The target is a LexA repressor DNA-binding domain-containing protein from a Chloroflexota bacterium.

Target sequence: MPAESKHSDSRQRRYDRLAVLDYIDTYIQTHQYSPSQRIIYRALKMSAPSVAHNALHALERQGLLTIKPMPRGWPTVLEITPLGVERLRQWRAEQEATSDEATQ

Starting minibinder: SSPSDEELLRRLRRLLEEMGRKNPQQRRFYEAMYEVLRENPELLRRFMAMIEDDDDEDYDELFEDIMELVDEYVRRQ

In silico complex, binder last:
Amino acid sequence: MPAESKHSDSRQRRYDRLAVLDYIDTYIQTHQYSPSQRIIYRALKMSAPSVAHNALHALERQGLLTIKPMPRGWPTVLEITPLGVERLRQWRAEQEATSDEATQ
Amino acid sequence: SSPSDEELLRRLRRLLEEMGRKNPQQRRFYEAMYEVLRENPELLRRFMAMIEDDDDEDYDELFEDIMELVDEYVRRQ
């Protein structure tokens, strides 16, 4: 009989890309400018800068975010697309529903 | 010879105005950055030297210092 594994490899929590988008939107709302990759990586306590880099590019491939390249040294400029705003609204509603239900 | 702080500020102003035209949503950052660097001549000199000398080793550290000061400046407004 195969041994049961108690270990479950879940990437969803570490790489929840909508949580990254949520942080970016909140930062833009409060500062009126977008955060750098380093600000994102530190604020979300990511294990390495490449995690932030990969999350941003995944969001861009999904059409939720635009990454504008900048001259060397300058922070990248991030813009949330209309689709990104819509997806973020849905995600926030789902977080509220899940949080209320999981409160026990 | 090294440029004066007034000359550096004039170059900085032109640079940040161009950046603001290219990136309108970042305009508040560039405007605050100008005022922060104008108030901190040592930081101004470091920033302009970094941009002109193409030294990227300390880019993140310098921008962190600038962003902290910009955040404080914006909060005071």

All structures and binding effects described here come from computation, not from experiment.

## Candidate 1

With M19L, Q26I and R28D, the binder is predicted to bind far more weakly than the baseline, here the starting design. No reliable binding mode emerges. In the baseline, binder M19 rests against target M70 and W74, loop residue Q26 hydrogen-bonds to target S34, and R28 meets target Q32. Isoleucine cannot make glutamine's side-chain hydrogen bonds, one possible cost.

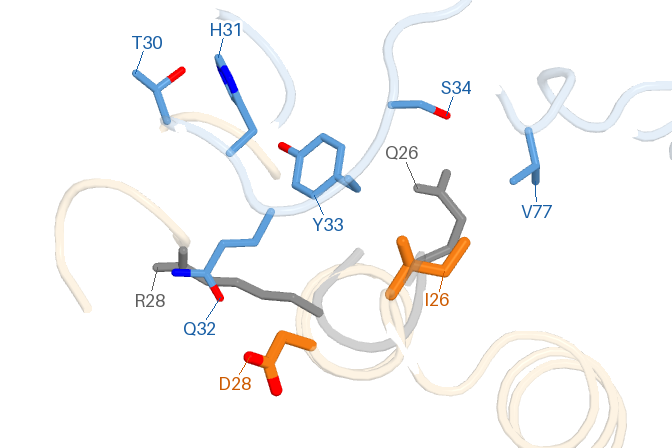
Q26I and R28D are overlaid on the earlier pose near target Q32, Y33 and S34, with old side chains gray, new ones orange and target residues blue. Each close-up shows one of several predicted models, with close polar atoms joined by dashes; the discussion ignores those that don't recur across predictions.

## Candidate 2

M19A, K22E and R28L lower computed binding. In the binder's first helix, A19 still touches target W74 but no longer reaches M70, and E22 loses the backbone hydrogen bond to target K68. Binder L28 keeps the contact with target Q32, so the first helix is the likelier source of the decline.

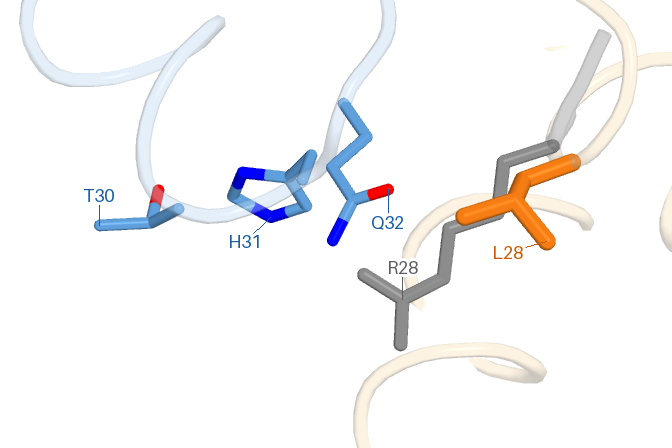
R28L is shown beside target T30, H31 and Q32.

## Candidate 3

Q25N, R28F and F29V together score far below the baseline, and their placement on the target is uncertain. Binder Q25 originally hydrogen-bonds to the backbone of target L78, while F29 in the second helix lies against target Y33. Shorter side chains may miss these partners, but no single replacement can be blamed.

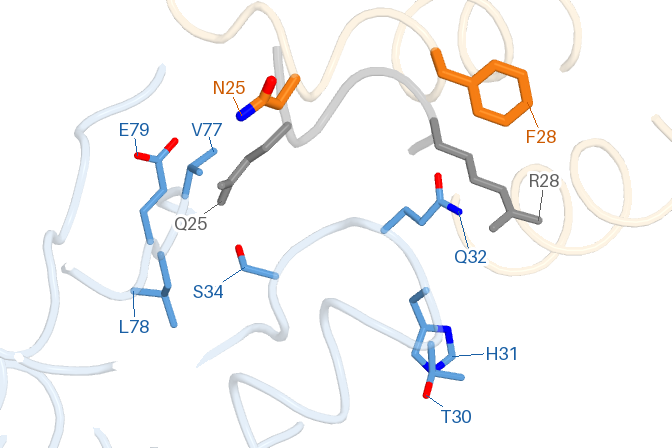
Q25N and R28F are shown near target Q32, V77, L78 and E79.

## Candidate 4

Computed binding goes down with L16M, K22R and F63P. Binder M16 retains contact with target W74, but R22 only grazes target K68 and P71. In the fourth helix, P63 gives up the phenylalanine's contacts with target G73, W74 and P75. Proline offers less nonpolar surface and may also distort the helix.

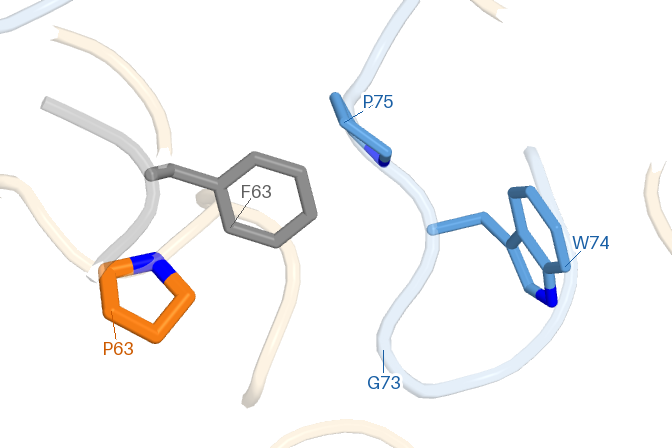
F63P is shown with target G73, W74 and P75.

## Candidate 5

The combination N23D, R28H and F47W is predicted to bind much more weakly, with no dependable pose. In the baseline, binder N23 hydrogen-bonds to target K68 beside M70 and V77, and F47 in the third helix contacts target W74. A charge near those nonpolar residues or a larger ring beside W74 could be unfavorable.

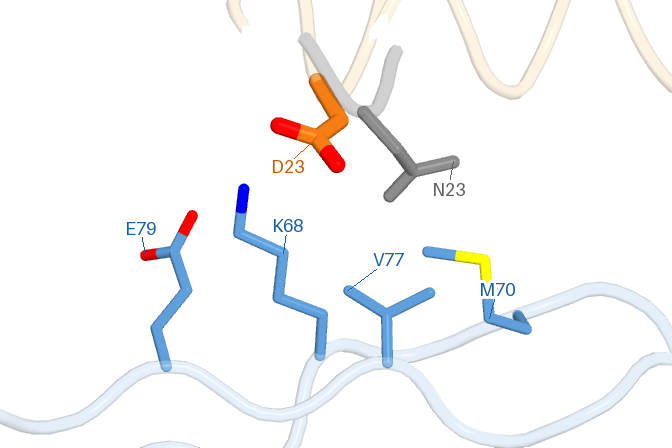
N23D is shown among target K68, M70, V77 and E79.

## Candidate 6

F63W and D71N leave computed binding about the same. Binder W63 preserves the contacts with target G73, W74 and P75 and adds a hydrogen bond to the G73 backbone. Binder N71 hydrogen-bonds to target Y27 and Y33 instead of H31. Losses elsewhere, including the bond from binder K22 to target K68, may offset these additions. The starting design remains the baseline.

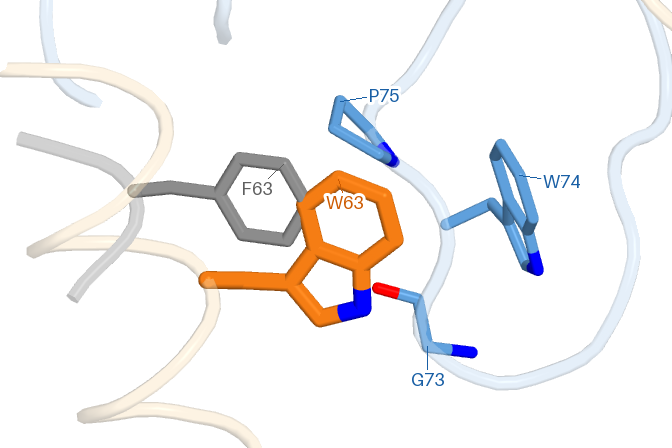
F63W is shown against target G73, W74 and P75.

## Candidate 7

A binder carrying Q25K and F63M scores level with the baseline and is not carried forward. Its K25 leaves target V77, L78 and E79, and its M63 keeps contact only with target P75. Neither the glutamine's hydrogen bond nor an aromatic ring at binder position 63 appears essential.

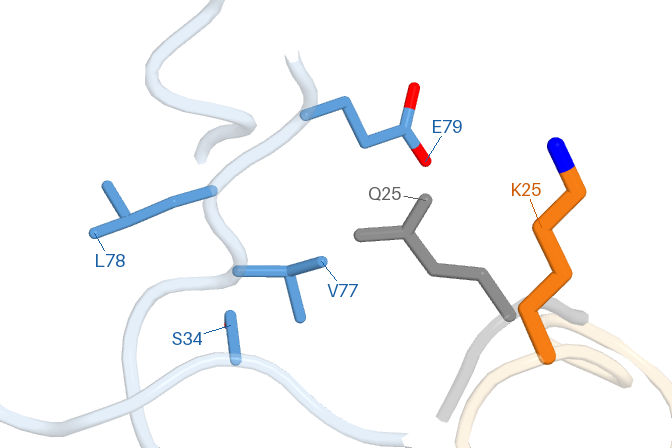
Q25K is shown near target V77, L78 and E79.

## Candidate 8

L15E, Q26K and Y59M sharply reduce predicted binding and leave the complex poorly defined. Binder L15 originally touches target W74, Q26 lies against target Y33 and V77, and Y59 meets target R72 and G73. The first two replacements put charges beside largely nonpolar groups, which may be costly.

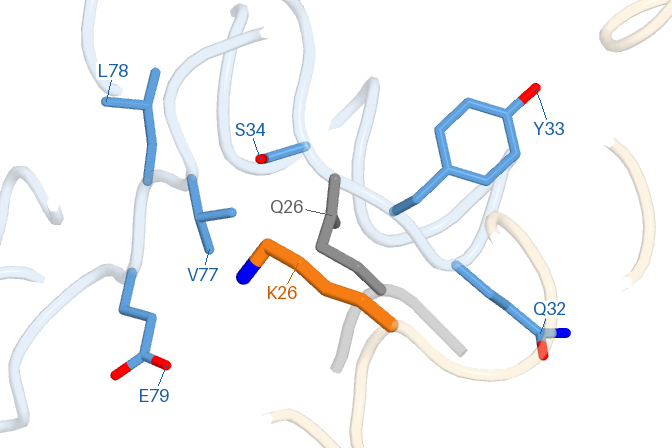
Q26K is overlaid on the earlier pose near target Y33, S34 and V77.

## Candidate 9

Computed binding falls steeply with M19L, Q25L and D71I, and no trustworthy pose is found. Binder L25 and I71 cannot form the original side-chain hydrogen bonds to target L78 and H31. M19L also appears in candidate 1, hinting that flexible methionine fits target M70 and W74 better than branched leucine, although neither candidate isolates it.

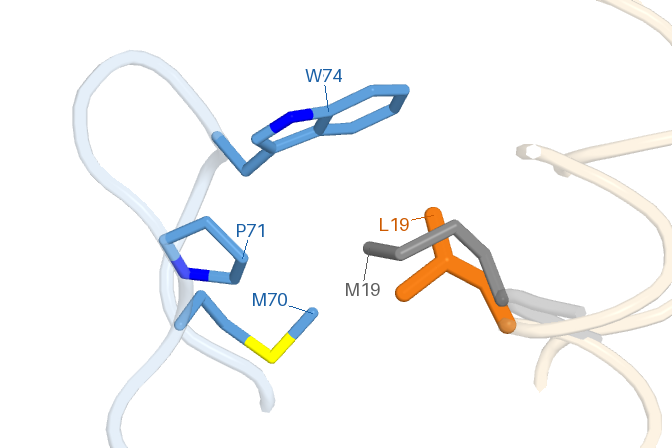
M19L is overlaid on the earlier pose beside target M70, P71 and W74.

## Candidate 10

R28Y, F29I and I51T score far below the baseline. The pose is too uncertain to show what becomes of the binder's contacts with target Q32, Y33 and W74, respectively. As in candidate 3, position 29 receives a β-branched residue, which tends to suit helices poorly. Threonine at binder position 51 also offers W74 less nonpolar surface.

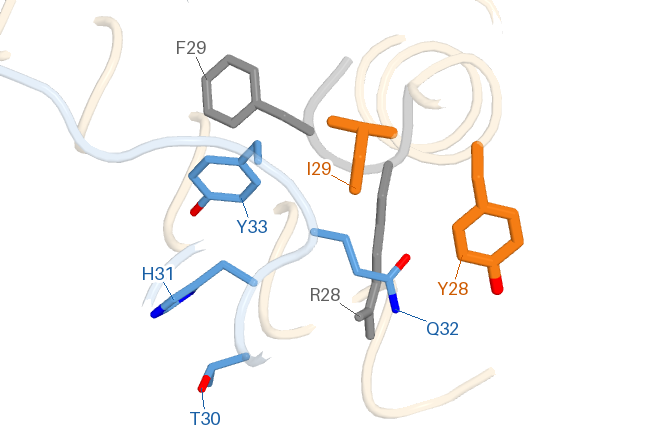
F29I and R28Y are shown near target H31, Q32 and Y33.

## Candidate 11

With I51D, Y59T and V70Y, the binder is predicted to bind far more weakly and has no well-supported position. Aspartate replaces a hydrophobic neighbor of target W74, and threonine removes the ring beside target R72. Binder V70 originally touches target Y33, where a bulky tyrosine might crowd the interface. These effects cannot be separated.

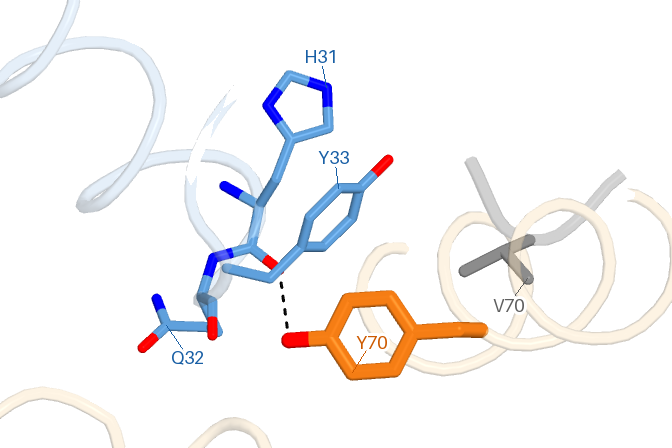
V70Y is shown beside target H31, Q32 and Y33.

## Candidate 12

Q25L, R28H and D54Y bring computed binding down. Binder L25 loses the hydrogen bond to target L78, and Y54 trades a salt bridge with target R72 for simple contact. Binder H28 gains a hydrogen bond to the backbone of target H31, apparently too little to compensate.

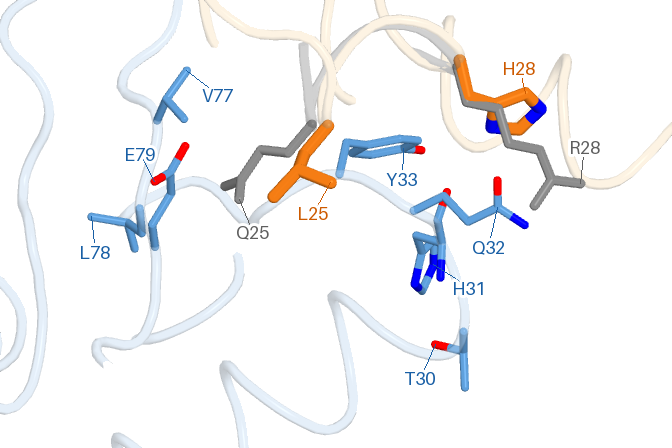
Q25L and R28H are shown with target H31, Q32, L78 and E79.

## Candidate 13

The binder with L16A, K22Y and Q26Y is predicted to bind more tightly and becomes the baseline. Its pose shifts, and A16 no longer contacts target W74.

Binder Y22 keeps the backbone hydrogen bond to target K68, lies against K68 and M70, and adds a bond to the P69 backbone. Binder Y26 remains against target Y33 and V77 but now hydrogen-bonds to the backbone of L78 instead of to S34. Tyrosine plausibly suits both sites because its ring covers nonpolar surface while its hydroxyl can reach exposed backbone. Credit belongs to the three replacements together.

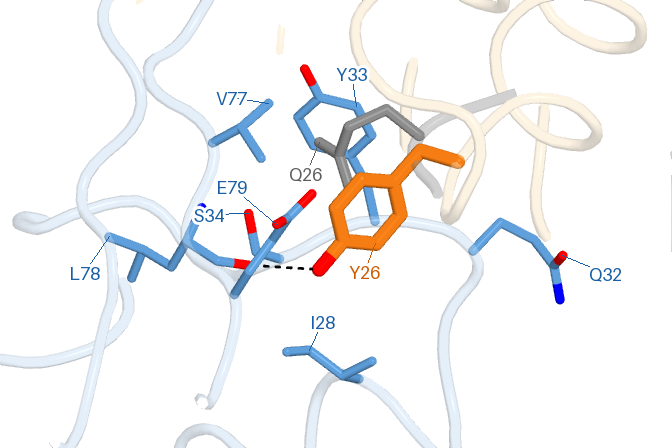
Q26Y is shown among target Y33, S34, V77 and L78.

## Candidate 14

Y22D and F63Y score far below the new baseline. Binder D22 loses all of the tyrosine's contacts with target K68, P69 and M70. Binder Y63 stays against target P75 and hydrogen-bonds to the G73 backbone, but leaves Y33. Since position 63 earlier tolerated tryptophan and methionine, losing Y22 is the likelier cause.

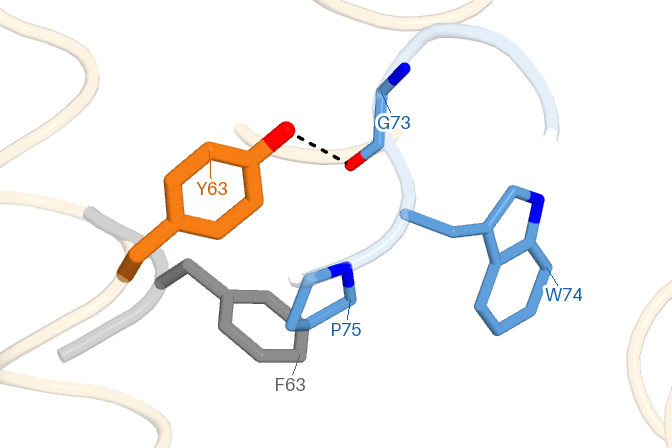
F63Y is shown near target G73, W74 and P75, with the old binder overlaid on the new pose.

## Candidate 15

Predicted binding weakens with D60N and E61D, at the start of the binder's fourth helix. N60 loses contact with target R38, while D61 forms a salt bridge with it. Farther away, binder Y22 loses its hold on target K68. The new charge pair may not repay that disturbance.

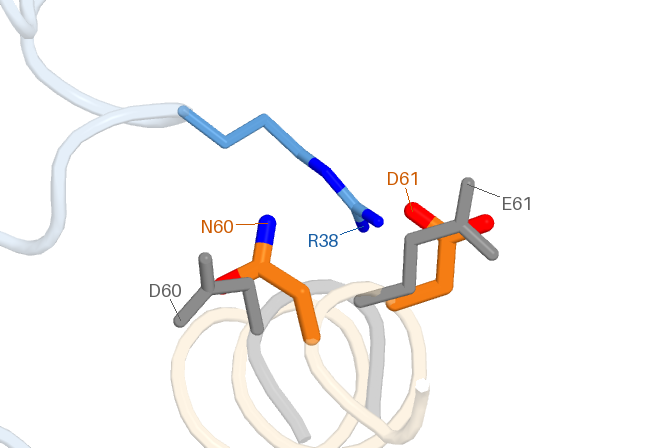
E61D and D60N are shown beside target R38, with the old binder overlaid on the new pose.

## Candidate 16

M50K and Y59Q raise computed binding, and both enter the baseline. Binder K50, in the third helix, gives up methionine's contact with target G73. Binder Q59 just brushes G73, replacing a tyrosine that has no stable target contact in this pose. Binder N23 gains packing against target K68, but these small changes do not clearly explain the improvement.

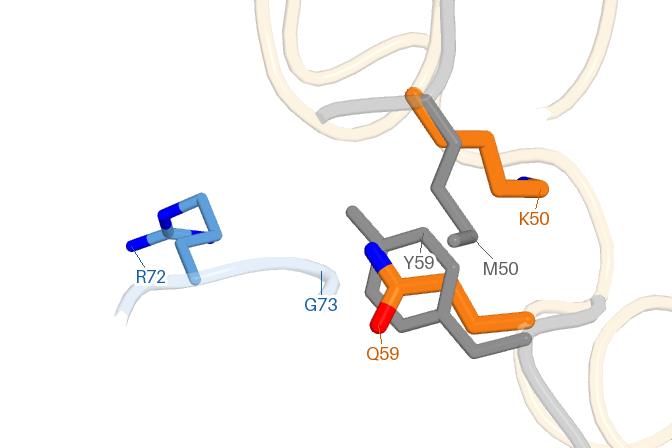
Y59Q and M50K are shown near target R72 and G73.

## Candidate 17

Computed binding is essentially unchanged by N23V and F29G, so the baseline stays. Binder V23 loses the hydrogen bond to target K68 but nestles against K68, M70 and V77, suggesting that nonpolar contact can substitute here. Binder G29 loses the ring's contact with target Y33 and only skims Q32.

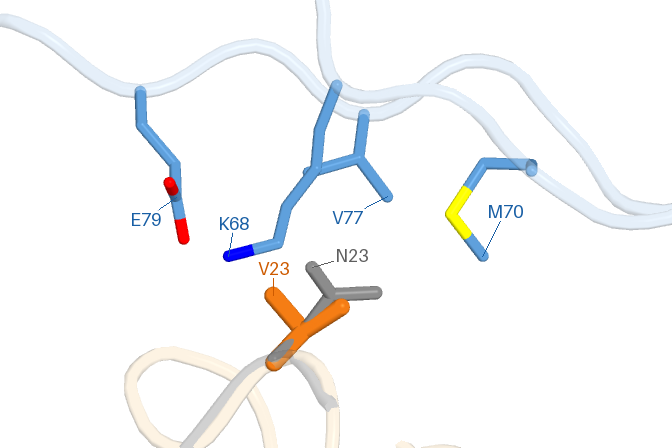
N23V is shown among target K68, M70, V77 and E79.

## Candidate 18

P3I, F29G and D71H score above the baseline and are kept. Binder position 3 has no steady target contact before or after. Binder G29 now makes a backbone-to-backbone hydrogen bond with target Q32, perhaps because removing the side chain allows a closer approach. Binder H71 exchanges the aspartate's hydrogen bonds to target H31 and Q32 for packing against T30 and H31. F29G gave no net gain alongside N23V, so the benefit cannot be assigned to glycine alone.

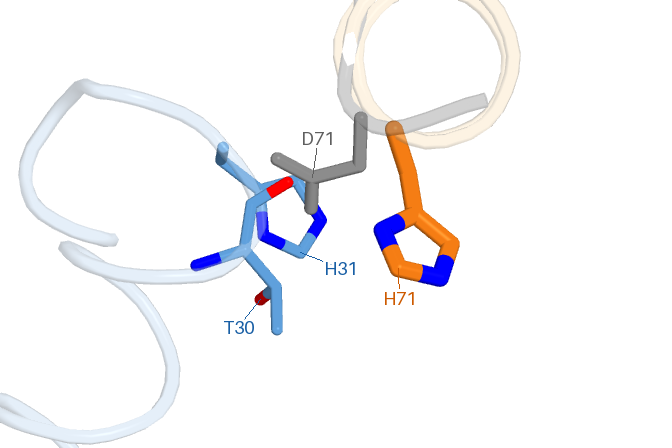
D71H is shown beside target T30 and H31, with the old binder overlaid on the new pose.

## What the predictions favor

Candidate 18 is the best design overall. It carries P3I, L16A, K22Y, Q26Y, F29G, M50K, Y59Q and D71H, has a confidently modelled interface, and is predicted to bind far more tightly than the starting design.

Final sequence: SSISDEELLRRLRRLAEEMGRYNPQYRRGYEAMYEVLRENPELLRRFMAKIEDDDDEDQDELFEDIMELVHEYVRRQ

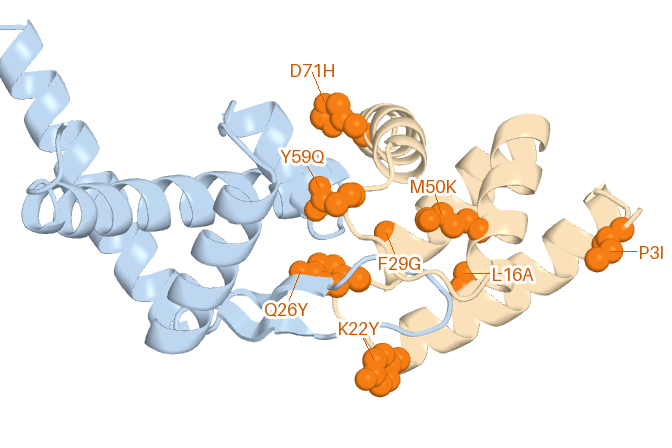
The final complex shows the target in pale blue and the binder in pale orange, with side chains that differ from the start as orange spheres.

The predictions favor a largely hydrophobic and aromatic surface with well-placed hydrogen bonds. Binder M19, Y30, F47 and I51 surround target W74. Binder Y22 and N23 engage target K68 and M70, while Y26 lies against target Y33 and V77 and bonds to the L78 backbone. Tyrosine is the favored choice at binder positions 22 and 26, and position 23 accepts asparagine or valine.

Along the binder's fourth helix, F63 and M67 supply large nonpolar side chains for target Y33 and I39, and H71 rests against target T30 and H31. Acidic binder residues E61 and E64 pair with target R38, with E64 also reaching R42. Binder D58 hydrogen-bonds to target R38 and T76, and G29 meets the backbone of target Q32.

Because replacements always come in groups, the cautions are tentative. The predictions disfavor acidic residues at binder positions 22 and 23, polar replacements for I51, isoleucine or lysine at 26, valine or isoleucine at 29, and proline at 63. They also favor retaining binder M19 and R28, since every candidate that replaces either scores below its baseline.